# Editing a nanobody against an NlpC/P60 domain-containing protein

The target was an NlpC/P60 domain-containing protein from unclassified Hyphomicrobiales.

Target sequence: MWGGRSAFGLDCSGLVQTALAACGIAAPRDSDQQESALGTALPLDARLRRGDLLFWAGHVGIVEDEATLLHANAFAMEVAREPLPRALARIAEKTPLRSIKRLGI

Starting nanobody, numbered sequentially along its chain: QVKLEESGGGLVQAGRSLRLSCAASEHTFGILLLGWFRQAPGKERESVAVIVINVDIASYADSVKGRFTISRDNAKKTLYLQMNSLKPEDTAVYYCAANFASSRGWTSWGQGTQVTVSS

Every structure here was computed, and every verdict on binding came from those models rather than from measurement.

## Round 1: F29->S and V50->R

The nanobody's F29, in CDR1, had no stable contact with the target, and V50, in CDR2, only grazed target P85 and A89. Replacing both brought a predicted gain.

R50 packed against A89, probably because its longer side chain could reach that helix. S29 brushed target D45, and the neighboring G30 gained a backbone hydrogen bond to it. Although the binder's L32 and L33 lost contact with target L88, this design became the baseline.

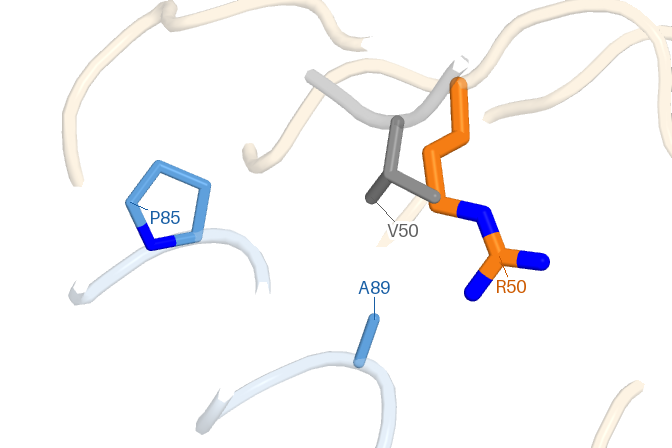
V50->R beside target P85 and A89, with the old side chain gray, the new one orange and target residues blue. Here and below, any dashes link polar atoms that lie close in one sampled model; the text follows the consensus of the predictions, so the two can differ.

## Round 2: L33->A

L33, in CDR1, rested against target A89. Shortening it to alanine was predicted to be highly damaging.

No reliable binding pose emerged, and the baseline kept L33. Leucine likely supplied hydrophobic bulk against the helix that a methyl group could not replace.

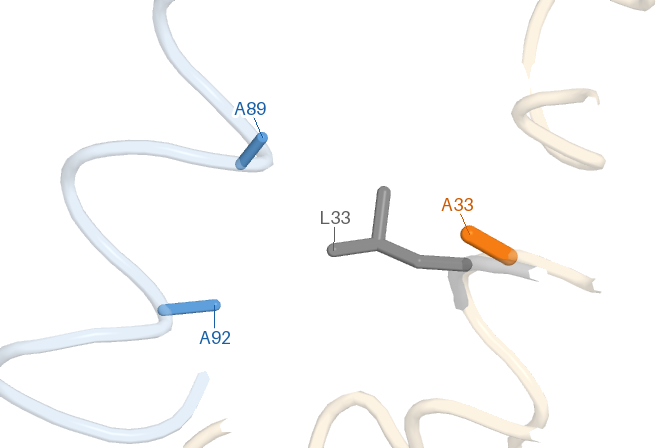
L33->A near target A89 and A92.

## Round 3: N54->S and I57->T

In CDR2, N54 hydrogen-bonded to the target backbone at L44, A46 and L48, while I57 leaned on target P85. The double edit was predicted to bind better and became the baseline.

S54 kept the bond to A46 and used its own backbone to bond with target R47. T57 retained P85, added packing against target E66 and A67, and hydrogen-bonded to the E66 backbone. The binder's L32 and L33 also regained L88. Small hydroxyl side chains seemed to suit these loops, whose backbones offered polar partners, though neither edit was tested alone.

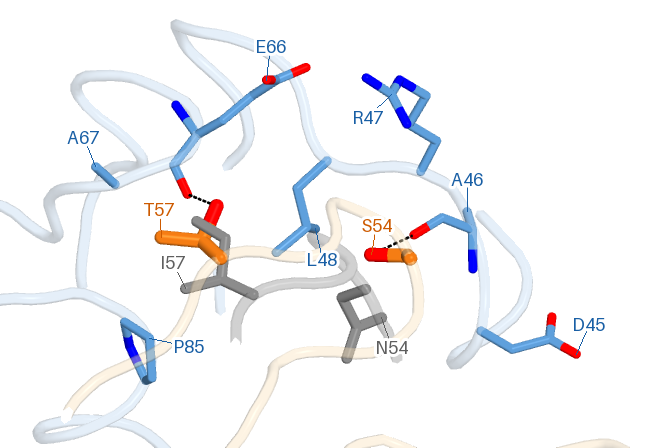
N54->S and I57->T among target D45 to L48, E66, A67 and P85.

## Round 4: S29->F and L33->I

The binder's S29 lightly touched target D45, and L33 lay against target L88 and A89. Together these edits gave a large predicted loss and were discarded.

The complex could not be modelled with confidence. Since F29 had been compatible with the starting pose, suspicion fell more on I33, whose branch near the backbone may have fitted the helix poorly.

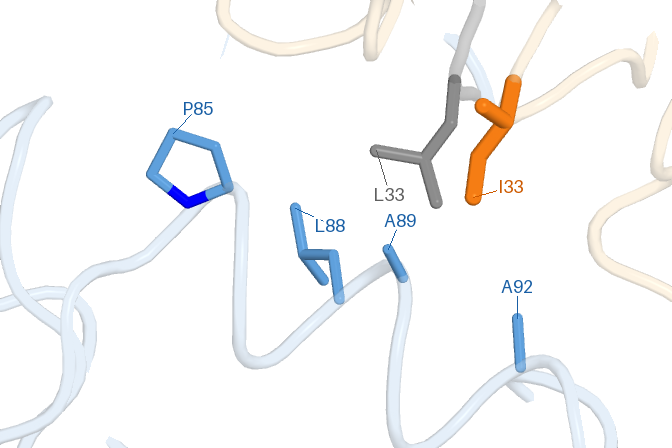
L33->I beside target P85, L88, A89 and A92.

## Round 5: V55->I and S59->W

In CDR2, V55 nestled against target R47, L48 and E66. S59 contacted target P85 and hydrogen-bonded to the R86 backbone. Enlarging both was expected to hurt badly, so the baseline stood.

The model found no convincing pose. Tryptophan removed a hydroxyl and added a bulky ring system, but crowding at position 55 was also possible.

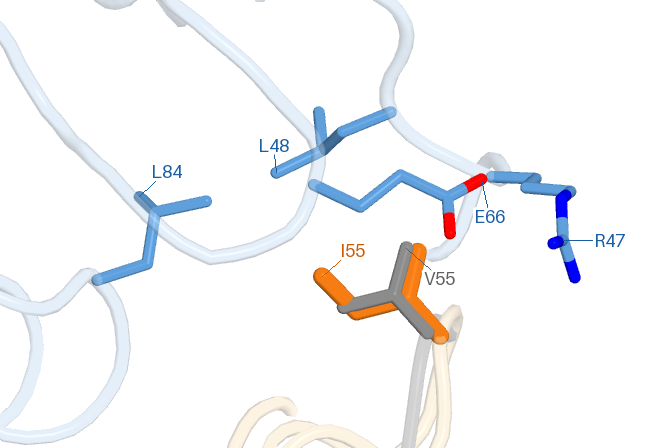
V55->I near target R47, L48, E66 and L84.

## Round 6: S103->Y

S103, in CDR3, made only glancing contact with target P96. With tyrosine there, the nanobody was predicted to bind worse, and serine stayed.

Y103 merely skimmed target A92 and P96. Elsewhere, CDR2 gained contacts with target L48 and L84, but L32 and L33 left L88, and R50 left P85. The ring may have shifted the binder without finding a useful surface of its own.

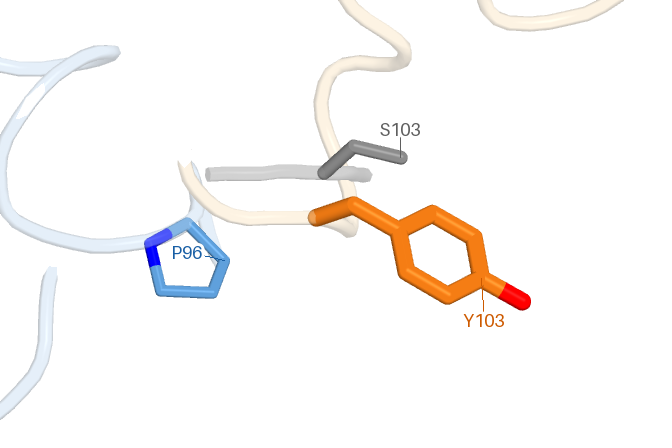
S103->Y next to target P96.

## Round 7: S54->R and S103->R

The binder's S54 hydrogen-bonded with target A46 and R47, while S103 sat at the edge of target P96. The two arginines were predicted to be very damaging and were not kept.

R54 formed a salt bridge with target D45, bonded to its backbone and packed along D45 to R47. R103 still hardly reached P96. These contacts did not explain the loss, and they showed that a new salt bridge need not improve a design.

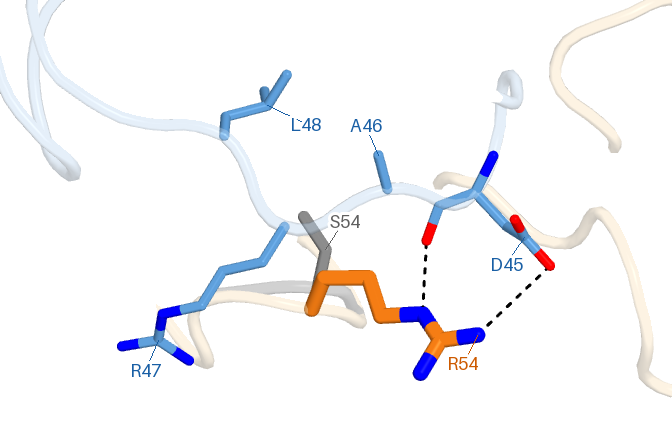
S54->R alongside target D45, A46, R47 and L48.

## Round 8: S54->L and A101->N

S54 held the target loop at A46 and R47. A101, in CDR3, packed against target L44 and shared a backbone hydrogen bond with target L97. A steep predicted loss followed, leaving the baseline unchanged.

No dependable pose was obtained. Leucine could not offer serine's hydroxyl, and asparagine put a larger, polar group beside target leucines, so either could have been responsible.

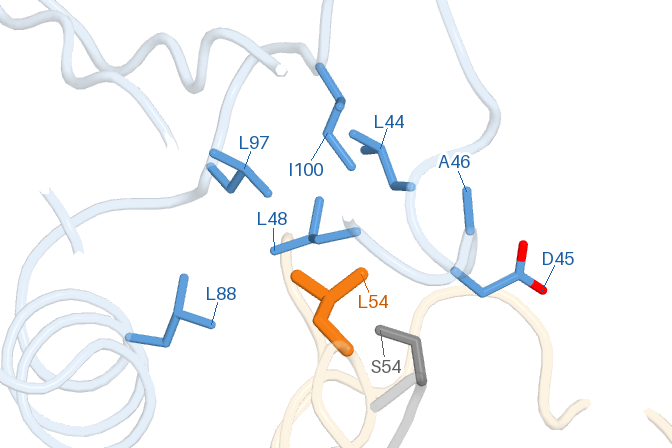
S54->L near target L44 to A46, L48, L88, L97 and I100.

## Round 9: S54->M and S102->T

This round paired another replacement of S54, the partner of target A46 and R47, with an edit to CDR3's S102, which brushed target L44, P96 and L97. The variant was predicted to bind much worse and was dropped.

M54 packed against target D45, L48, L97 and I100 but lacked serine's hydrogen bonds, while T102 remained peripheral. The binder's L32 and L33 lost L88, and R50 lost P85. Methionine may have reached a hydrophobic patch at the expense of the wider fit.

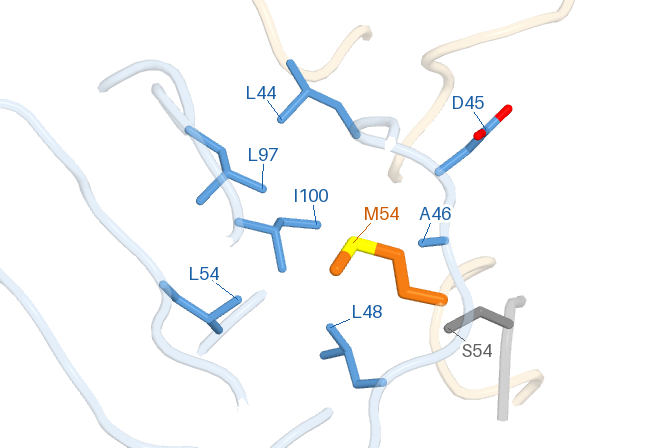
S54->M among target residues including D45, L48, L97 and I100.

## Round 10: V52->L and S102->F

V52, in CDR2, sat against target L84, P85 and L88, whereas S102 only skirted target L44, P96 and L97. These edits were expected to hurt and were not carried forward.

L52 kept the same partners, and F102 packed against L44. However, binder L32 lost target L88, R50 lost A89, and T57 lost its packing on E66. Extra bulk at either site may have nudged the surfaces apart.

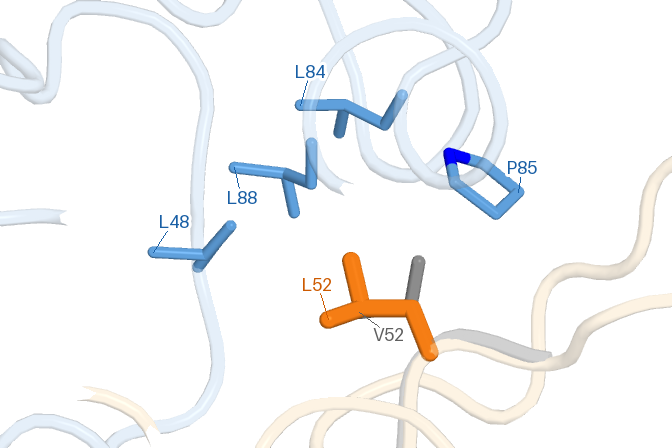
V52->L against target L48, L84, P85 and L88.

## Round 11: R104->F

R104, in CDR3, lay along target E93 and K94. Phenylalanine produced a large predicted loss, so the baseline retained arginine.

F104 spread over more of the target, from E93 to P96, yet L32 and L33 again lost L88, and R50 lost P85. A flexible, positively charged side chain probably suited the polar helix end near acidic E93 better than a rigid ring did.

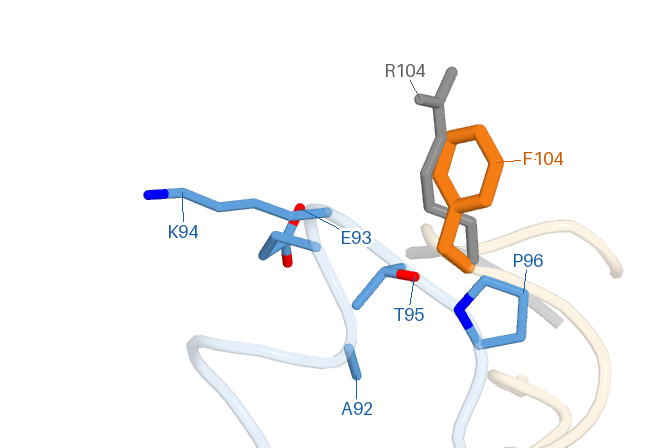
R104->F beside target A92 to P96.

## Round 12: I53->K

I53, in CDR2, had no lasting contact with the target. Lysine was predicted to be advantageous, and this design became the baseline.

K53 made no lasting contact either, but binder S29 gained a hydrogen bond to target D45, and L32 gained packing against target L97. The effect was presumably indirect, perhaps through the positioning of CDR1, though the contacts did not reveal how.

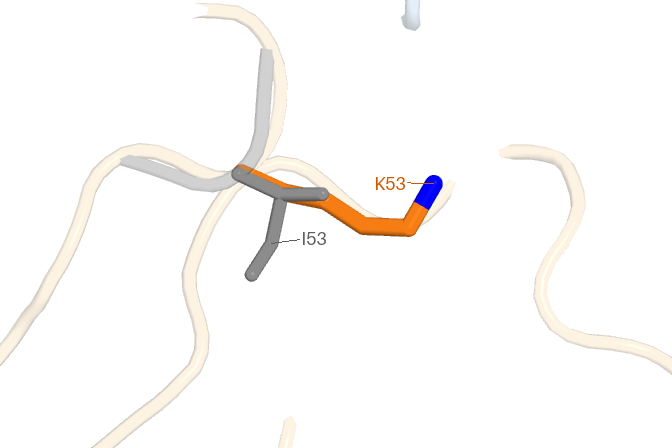
I53->K, with no target residue close enough to be drawn.

## Round 13: S29->R and L33->P

The binder's S29 now hydrogen-bonded to target D45, and L33 still covered target L88 and A89. Changing both was expected to hurt severely, and the baseline held.

There was no trustworthy pose. Proline restricts the backbone and lacks leucine's reach, making it a plausible cause, although losing the S29 hydroxyl may also have mattered.

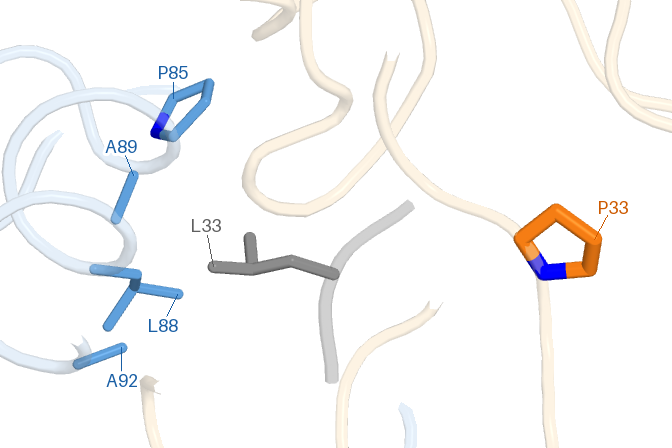
L33->P, laid onto the earlier design's pose, near target P85, L88, A89 and A92.

## Round 14: S102->V and G105->D

In CDR3, S102 lightly touched target L44, P96 and L97, and G105 formed a backbone hydrogen bond with target A92. The pair was predicted to bind far worse and was set aside.

Its placement on the target was uncertain. Glycine may have allowed the close backbone approach, whereas aspartate added bulk and negative charge near target E93. Valine's share could not be separated.

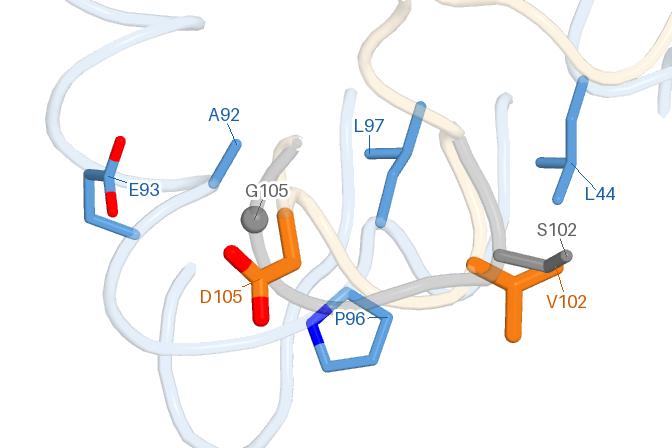
S102->V and G105->D, laid onto the earlier design's pose, near target L44, A92, E93, P96 and L97.

## Round 15: V52->I and N99->R

The binder's V52 contacted target L84, P85 and L88, while N99, in CDR3, just reached target A92. The result was a large predicted loss, with the baseline unchanged.

No firm pose was found. As in round 10, a larger residue at 52 may have overfilled a snug site, but the long, charged R99 could equally have disturbed the fit.

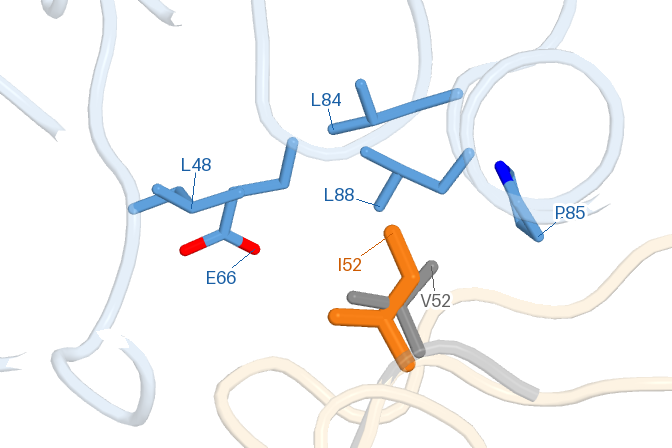
V52->I among target L48, E66, L84, P85 and L88.

## Round 16: L33->F and V55->L

The binder's L33 packed against target L88 and A89, and V55 against target R47, L48 and E66. This combination was predicted to be strongly damaging and was rejected.

Again the model settled on no credible pose. Both edits preserved hydrophobicity while adding size, suggesting that shape mattered at one or both sites.

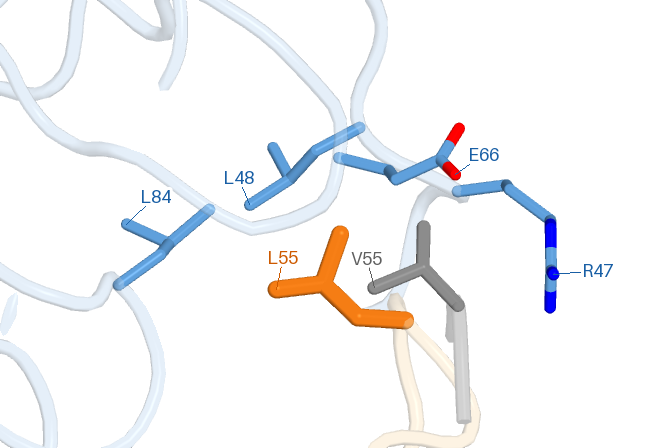
V55->L near target R47, L48, E66 and L84.

## The final design and what the target wants

The best design came from round 12 and carried F29->S, V50->R, I53->K, N54->S and I57->T. It had a confidently modelled interface and was predicted to bind far better than the starting nanobody.

Final sequence: QVKLEESGGGLVQAGRSLRLSCAASEHTSGILLLGWFRQAPGKERESVARIVKSVDTASYADSVKGRFTISRDNAKKTLYLQMNSLKPEDTAVYYCAANFASSRGWTSWGQGTQVTVSS

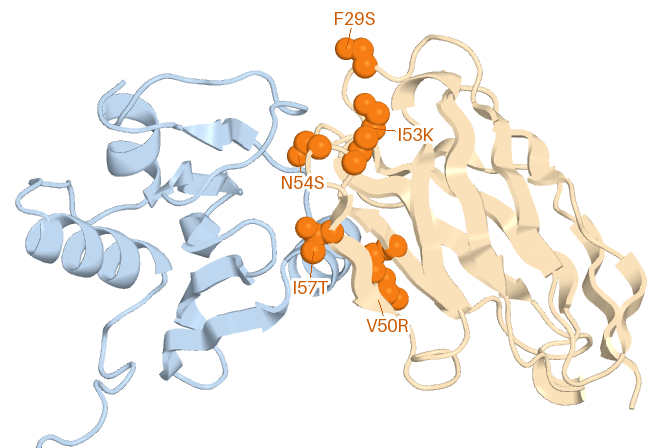
The final complex, with the target pale blue, the binder pale orange and side chains that differ from the start as orange spheres.

Against the target helix around L84 to A89, the predictions favored closely fitted aliphatic side chains in the binder's L32, L33 and V52, flanked by a long R50 and a small S59. Every variant that replaced L33 fared far worse, though only alanine was tested alone.

Along the target's loops, they favored small polar residues: S29 and the G30 backbone at target D45, S54 at A46 and R47, and T57 at E66, with a compact V55 alongside. Away from direct contact, they preferred lysine to isoleucine at binder position 53.

In CDR3, the favored design kept the small A101 and G105 for backbone bonds to target L97 and A92, with R104 and W106 hydrogen-bonding to target E93.

The predictions argued against shrinking L33 or placing tyrosine at 103 or phenylalanine at 104. Less conclusively, because the edits came in pairs, they disfavored larger residues at binder positions 52, 54, 55, 59, 99, 101, 102 and 105. Overall, they favored a snug fit with hydrogen bonds to the target backbone over added bulk.